Researcher: How does a binder grip a surface that mixes exposed phenylalanine and leucine with lysine, arginine and aspartate? That is the problem on these strands and loops of Cucurbita DNA-directed RNA polymerases II and V subunit 8A-like. The binder is a nanobody, and both chains are numbered sequentially.

The target is: MVELLFDDIFKIERLNPDGKKFDKVTRIEAKSEKFDMFMHLDINTEIYNLKEGEKFSMALAPTLNLDGTPDTGYFLQGNRKSLADRYEYVMHGKLFRISESSGHGGKAEIDASFGGLLMMLKGDPSHCSKFELDQRLFLLIRKV

The starting design is: EVQLVESGGGLVQAGGSLRLSCVASGITVSESFLAWYRQPPGNERDWVATIYESFIDYADSVKGRFTVSRDNAKNTLYLQMNSLEPEDTATYYCWDGFKWIWGQGTLVTVSS

The predicted pose of the binder on its target:
């Protein structure tokens, strides 16, 4: 079984918090239940609708292969089991920033790009230890 | 107030080249998450390229033909487009992903 970089349940607090509307894309603000992480996430909502107050499970994984082997970039149609089969929405991207704030209650910030769509994940550094700069990763969502 | 202004679009023959510019004000391009998108006629906006500090990424359809860059002294984002194809015909937008700001767009038409 592939080891996940992150796995938690998020509750959507706000949609499009700046009041701006963009065709087919929604920016959500969410907080996680297990690790108390704060997240901004851009979602392609053309085919995957999320609403304020809804909860979703989100995983970050280095590969879709269930045995944890690296992703080769293609699939045999109809014959492959993948982590994506367990989720409803999947994006592939790259981690471009890991930072920590100093001071009281210091926080780690993880930033990734899925094409032009952004994720910012912020919280206690102890929950962010598996991330590596420039790694490719998958973001996987299902409603709960 | 943040503004992004694209320019450099126009009519070009297939195989040709164009360089698009996006002049920014109200942000510093060297510290910003910036991207190019394009909207083909009658279609949705598609991601083209992203630049943030040393991080650069491209859509597969443009990799090897397009180059994103910036000039920090001019606070300007560029998209160099080479080996243009008719399928590259679109309105091109620059995008600031931290501020959620689009430019107005510049039209590129590639004739066969």

Modeller: All structures and outcomes here are computed, not measured, and real binding may differ. At the start, the binder's Phe33 in CDR1, Tyr52 and Phe55 in CDR2, and Phe98 in CDR3 cover the target's strands around Phe96, Ser113 and Leu118. The binder's Trp95, Trp100 and Trp102 gather at the target's loop residue Phe22. Each mutant is compared with the best so far, the working design.

Researcher: With arginine in place of Phe33 and histidine in place of Tyr52, is the mutant predicted to bind less well?

Modeller: Yes, far less well. Phe33 lies against the target's Phe96, Ser113 and Leu118, while Tyr52 meets its Phe96 and hydrogen-bonds to its Arg97. The mutant cannot be placed reliably. More polar side chains may suit this oily patch poorly, though neither mutation is isolated.

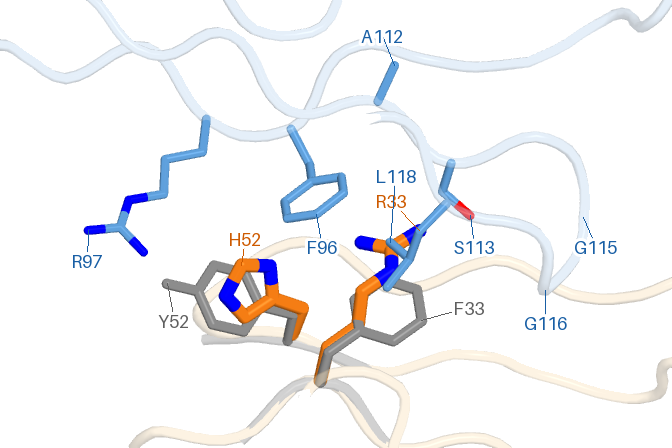
Arginine in place of Phe33 and histidine in place of Tyr52, overlaid on the earlier pose near target Phe96, Arg97 and Leu118, with old side chains gray, new ones orange and target residues blue. The close-ups each come from a single predicted structure, whose polar contacts are dashed; the text follows the consensus of the predictions, so the two can differ.

Researcher: Is predicted binding better with aspartate in place of Gly97 and tyrosine in place of Trp100, or not?

Modeller: It's worse. In CDR3, the Gly97 backbone hydrogen-bonds to the target's Arg27, and Trp100 rests against the target's Phe22, Arg27 and Asp42. The mutant's position is uncertain. Crowding at the former glycine or loss of ring surface could be responsible.

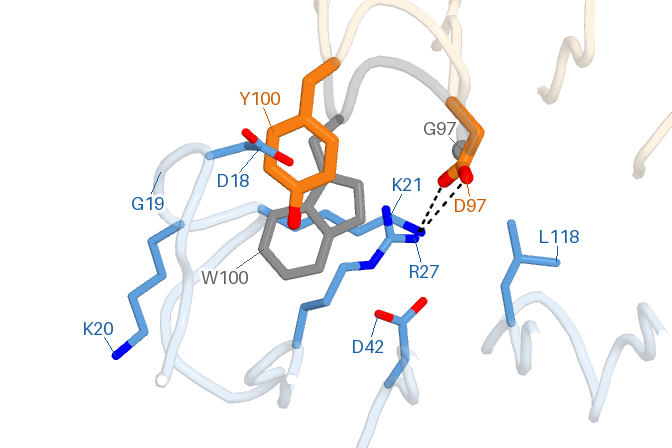
Aspartate in place of Gly97 and tyrosine in place of Trp100, near target Arg27, Asp42 and Leu118.

Researcher: What happens to binding with lysine in place of Glu53 and tryptophan in place of Phe55?

Modeller: It likely goes up, and this becomes the working design. Neither residue at 53 makes lasting contact. Trp55 keeps the phenylalanine's contacts with the target's Lys94, Phe96 and Ser113 and adds a hydrogen bond to its Asp134, plausibly because indole offers an NH as well as a broad face. Elsewhere, the binder's Tyr37, Trp95 and Phe98 gain contacts, while its Asp57 loses a salt bridge to the target's Arg136. The two mutations share the credit.

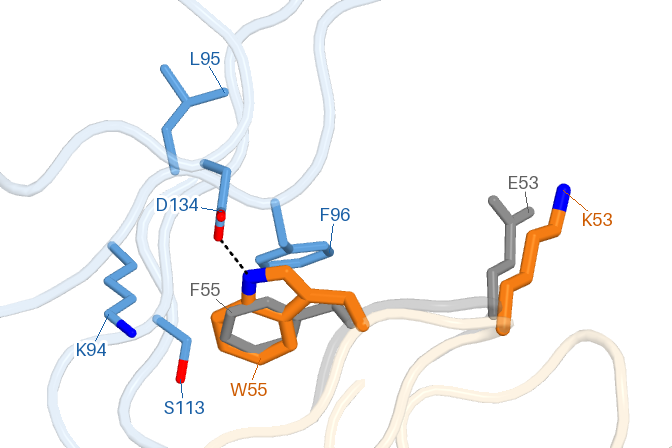
Lysine in place of Glu53 and tryptophan in place of Phe55, with target Lys94, Phe96, Ser113 and Asp134.

Researcher: What are isoleucine in place of Thr50 and tryptophan in place of Tyr52 likely to do to binding?

Modeller: Likely diminish it greatly. Ile50 in CDR2, like threonine, only grazes the target's Ser113 and Gly116. Trp52 still meets the target's Phe96 and Arg97, without the hydrogen bond. Trp55 loses its bond to the target's Asp134, and Tyr37 and Trp95 leave the target's Phe22, suggesting that extra bulk shifts the whole binder.

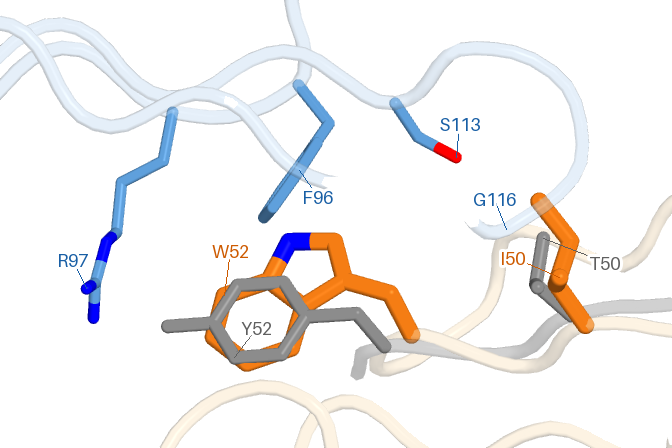
Isoleucine in place of Thr50 and tryptophan in place of Tyr52, with target Phe96, Arg97, Ser113 and Gly116.

Researcher: Do glutamate in place of Trp55 and aspartate in place of Phe98 enhance predicted affinity?

Modeller: No, it is sharply diminished, and no dependable pose emerges. Both original rings touch the target's Phe96, and Phe98 also covers its Leu118. Carboxylates are costly to remove from water and probably make poor substitutes on that surface, despite the basic residues nearby.

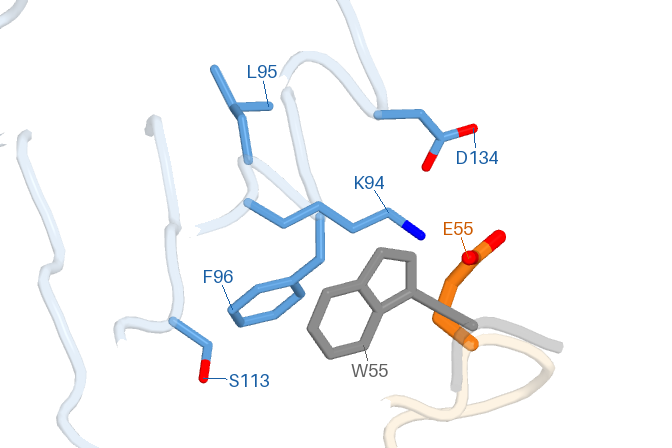
Glutamate in place of Trp55, with target Lys94, Phe96 and Asp134.

Researcher: With just lysine in place of Phe98, is the mutant expected to bind less well?

Modeller: Yes, by a wide margin. Lys98 keeps contact with the target's Leu118, forms a salt bridge with its Asp111 and makes a backbone hydrogen bond to its Arg27. But it gives up the target's Phe96 and brings positive charge near its Arg97. Tyr37 and Trp95 also leave the target's Phe22, which the binder's Arg45 now touches. The new ion pair apparently cannot make up for the ring.

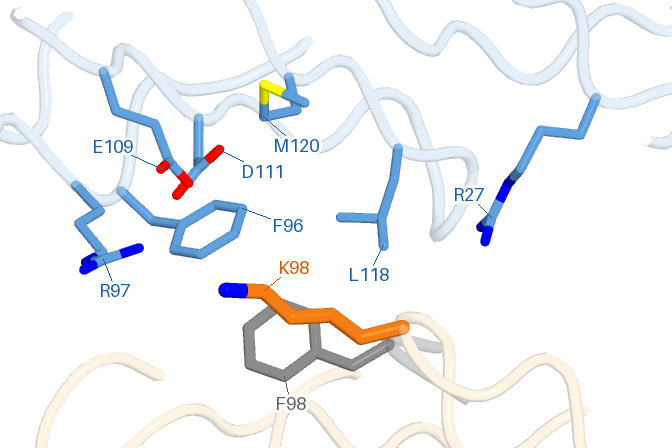
Lysine in place of Phe98, with target Phe96, Arg97, Asp111 and Leu118.

Researcher: Is predicted binding better with valine in place of Asp57, or not?

Modeller: It's much worse, with no trustworthy placement. In the working design, this CDR2 aspartate forms a salt bridge with the target's Lys94. Valine cannot, so a negative charge probably matters beside this basic edge.

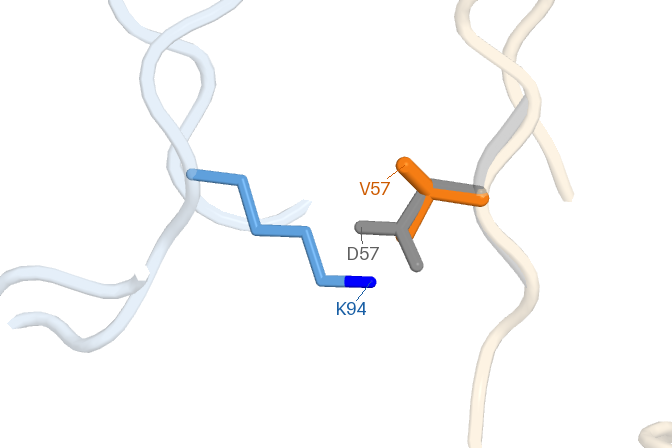
Valine in place of Asp57, overlaid on the earlier pose beside target Lys94.

Researcher: What happens to binding with glutamine in place of Trp55?

Modeller: It likely goes down. Gln55 retains only the target's Phe96, losing Lys94, Ser113 and the hydrogen bond to Asp134. Asp57 regains the target's Arg136 and Trp100 reaches its Lys21, while Trp95 leaves its Gly116. Glutamine can donate hydrogen bonds too, so tryptophan's size and shape seem to count.

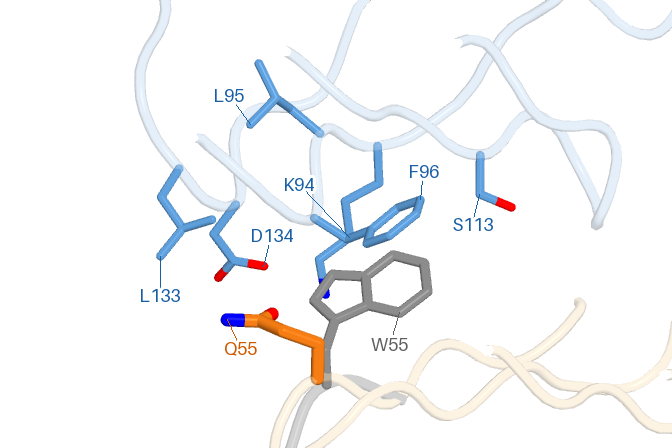
Glutamine in place of Trp55, with target Lys94, Phe96, Ser113 and Asp134.

Researcher: What are phenylalanine in place of Thr50 and leucine in place of Ile101 likely to do to binding?

Modeller: Likely diminish it severely, and the pose becomes uncertain. Thr50 only brushes the target's Ser113 and Gly116, as Ile101 in CDR3 does its Lys20. There may be no room for a ring at 50, but the leucine could contribute too.

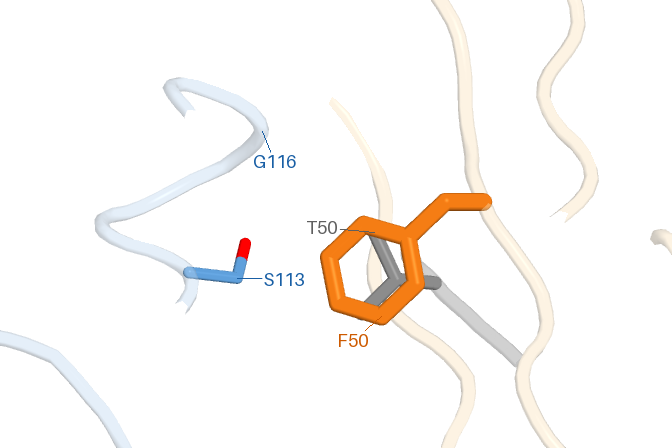
Phenylalanine in place of Thr50, with target Ser113 and Gly116.

Researcher: Does asparagine in place of Gly97 enhance predicted affinity?

Modeller: No, it falls steeply, and the mutant has no well-defined position on the target. Glycine bonds to the target's Arg27 through its backbone. A polar side chain of this size may crowd that approach, which would also fit the earlier aspartate mutant.

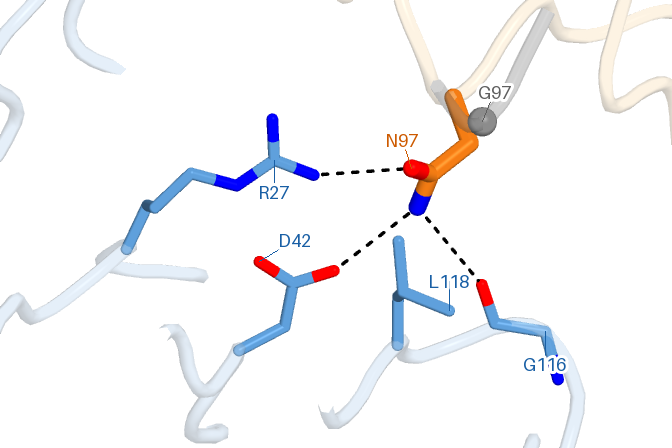
Asparagine in place of Gly97, with target Arg27, Asp42 and Leu118.

Researcher: With histidine in place of Trp95, is the mutant predicted to bind less well?

Modeller: No, it binds better in the prediction and becomes the working design. At the base of CDR3, tryptophan touches the target's Phe22 and Gly116, whereas histidine keeps only Phe22. The smaller ring may fit more easily, but the contacts don't explain the gain.

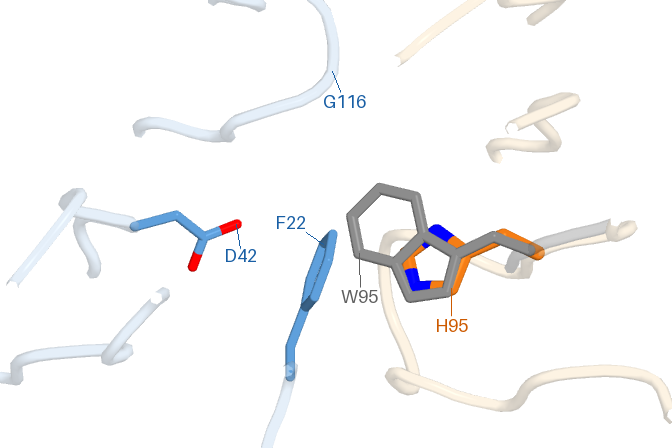
Histidine in place of Trp95, with target Phe22, Asp42 and Gly116.

Researcher: Is predicted binding better with glycine in place of His95 and tyrosine in place of Phe98, or not?

Modeller: It's far worse. Tyr98 keeps the phenylalanine's contacts and adds hydrogen bonds to the target's Arg97 and Asp111. Gly95, however, loses the target's Phe22, as does Tyr37, and Trp100 loses the target's Lys20. Removing the ring at 95 may leave a gap, though the tyrosine is not cleared of blame.

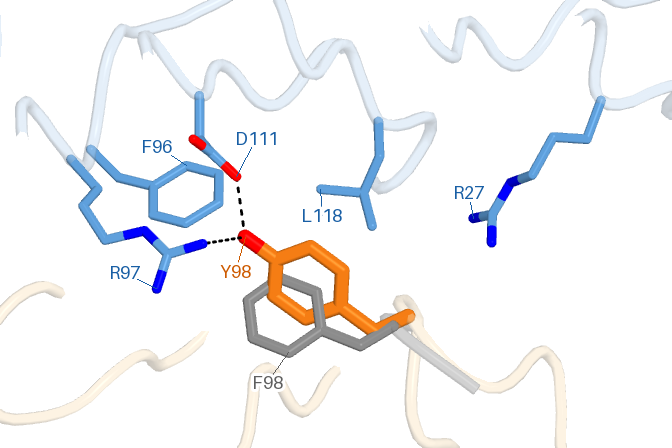
Tyrosine in place of Phe98, with target Phe96, Arg97, Asp111 and Leu118.

Researcher: What happens to binding with tyrosine in place of Phe33 and glutamate in place of Trp55?

Modeller: It likely drops a long way, and no clear pose remains. Tyrosine adds a hydroxyl where Phe33 meets the target's Phe96, Ser113 and Leu118. Glutamate removes the indole and puts negative charge where the target's Asp134 accepts a hydrogen bond. That alone might suffice, so this says little about tyrosine.

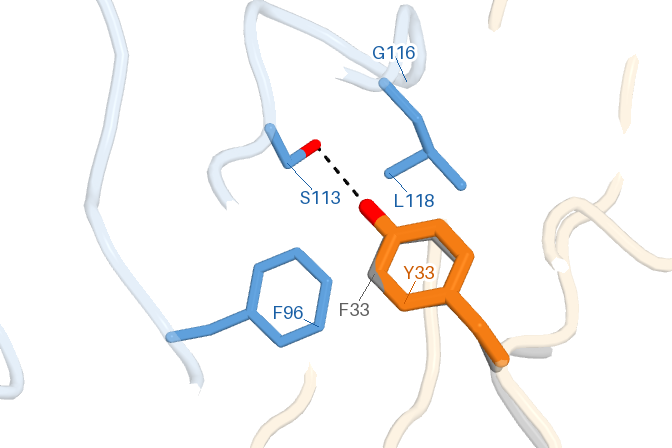
Tyrosine in place of Phe33, with target Phe96, Ser113 and Leu118.

Researcher: What are alanine in place of Thr50 and phenylalanine in place of Tyr52 likely to do to binding?

Modeller: Likely enhance it, and both are carried forward. Ala50 gives up a marginal contact with the target's Gly116. Phe52 stays against the target's Phe96 and Arg97 without tyrosine's hydrogen bond. Trp55 now touches the target's Leu95 and hydrogen-bonds to its backbone, and the Ile56 backbone bonds to the target's Lys94, although Asp57 loses its salt bridge there. Together, the trimmed side chains may let CDR2 settle closer to the strand.

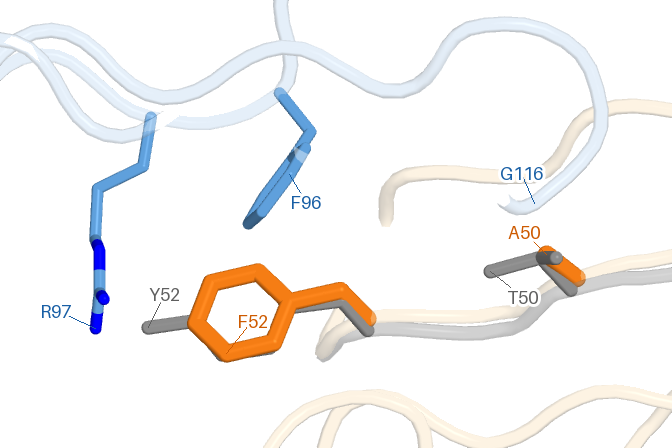
Alanine in place of Thr50 and phenylalanine in place of Tyr52, with target Phe96, Arg97 and Gly116.

Researcher: Do valine in place of Phe98 and tyrosine in place of Trp100 enhance predicted affinity?

Modeller: No, it is diminished. Val98 keeps the backbone bond to the target's Arg27 but loses its Phe96 and Leu118. Tyr100 retains the target's Phe22, hydrogen-bonds to its Arg27 and Asp42, and trades its Val25 and Thr26 for Lys20, which the binder's Lys99 also bonds to. The added polar contacts seem not to repay the lost nonpolar cover.

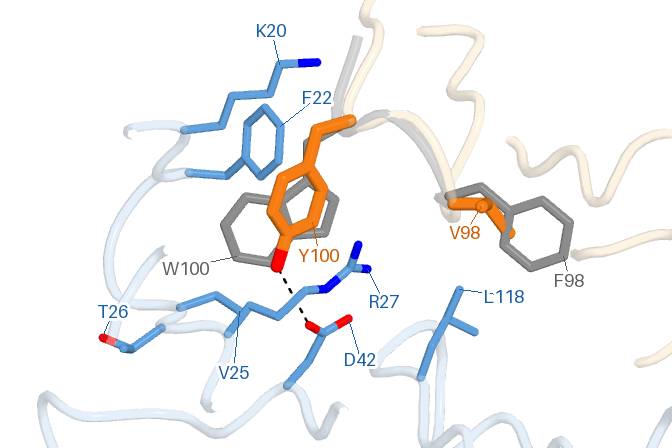
Valine in place of Phe98 and tyrosine in place of Trp100, with target Phe22, Arg27, Asp42 and Leu118.

Researcher: With methionine in place of Ile56 and alanine in place of Gly97, is the mutant expected to bind less well?

Modeller: No, about as well, and the working design stays. Met56 keeps the backbone bond to the target's Lys94, and Ala97 keeps the one to its Arg27 while also touching its Leu118. Backbone bonds can survive a change of side chain, and a methyl group appears to fit at 97.

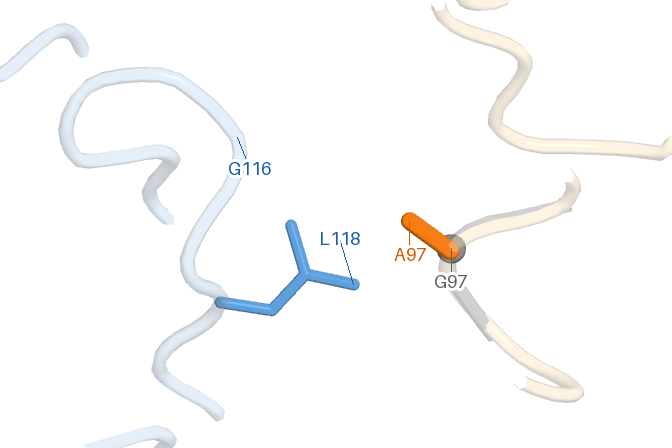
Alanine in place of Gly97, with target Gly116 and Leu118.

Researcher: Is predicted binding better with glutamine in place of Phe33 and leucine in place of Phe98, or not?

Modeller: It's much worse, and the mutant cannot be positioned with confidence. Both phenylalanines cover the target's Phe96 and Leu118. A polar amide and a branched chain probably cannot reproduce those flat faces, though their separate costs are unknown.

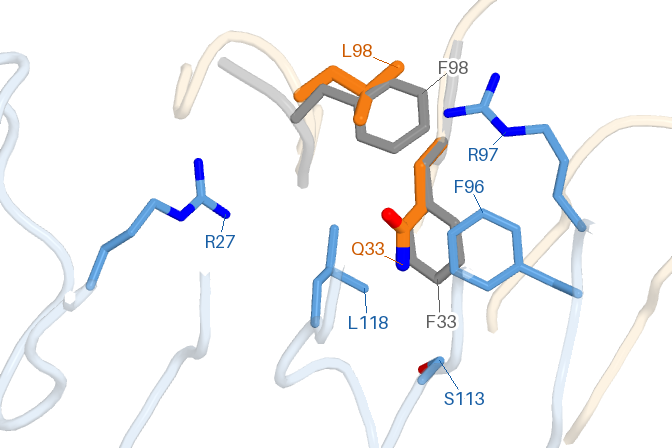
Glutamine in place of Phe33 and leucine in place of Phe98, overlaid on the earlier pose near target Phe96, Ser113 and Leu118.

Researcher: Which design is best overall?

Modeller: The one carrying Ala50, Phe52, Lys53, Trp55 and His95. It is predicted to bind far better than the start, with a confidently modelled interface.

Its sequence is: EVQLVESGGGLVQAGGSLRLSCVASGITVSESFLAWYRQPPGNERDWVAAIFKSWIDYADSVKGRFTVSRDNAKNTLYLQMNSLEPEDTATYYCHDGFKWIWGQGTLVTVSS

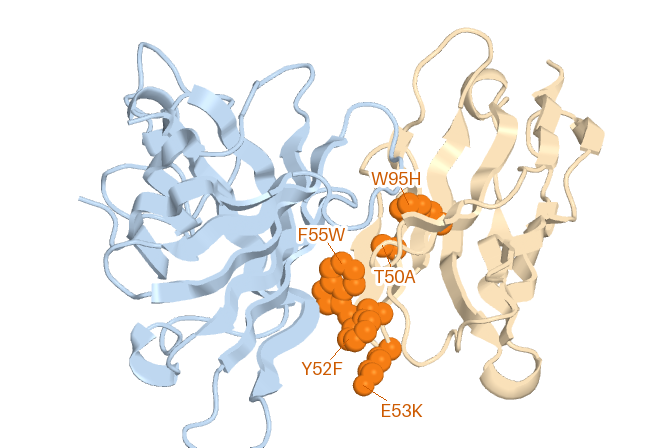
The whole final complex, with the target pale blue, the binder pale orange and side chains that differ from the start as orange spheres.

Researcher: So what does this target want from a binder?

Modeller: The predictions favor aromatic cover around the target's Phe96 and Leu118, supplied by the binder's Phe33, Phe52 and Phe98, with Trp55 adding hydrogen bonds to the target's Asp134 and Leu95 backbone. A second cluster, the binder's Tyr37, Trp100 and Trp102, surrounds the target's Phe22, with histidine preferred to tryptophan at binder position 95.

They also favor small side chains at binder positions 50 and 97, leaving room for backbone bonds from CDR2 to the target's Lys94 and from CDR3 to its Arg27. Acidic residues suit the rim, where the binder's Asp57 finally pairs with the target's Arg136, and its Glu44 with the target's Lys24.

They argue against bulk at binder position 50, asparagine at 97, valine at 57, and trading the rings at 33, 55 or 98 for charged or polar chains, although the evidence at 33 and 50 comes only from paired mutations. An extra hydrogen bond or salt bridge is not expected to compensate for lost aromatic contact here.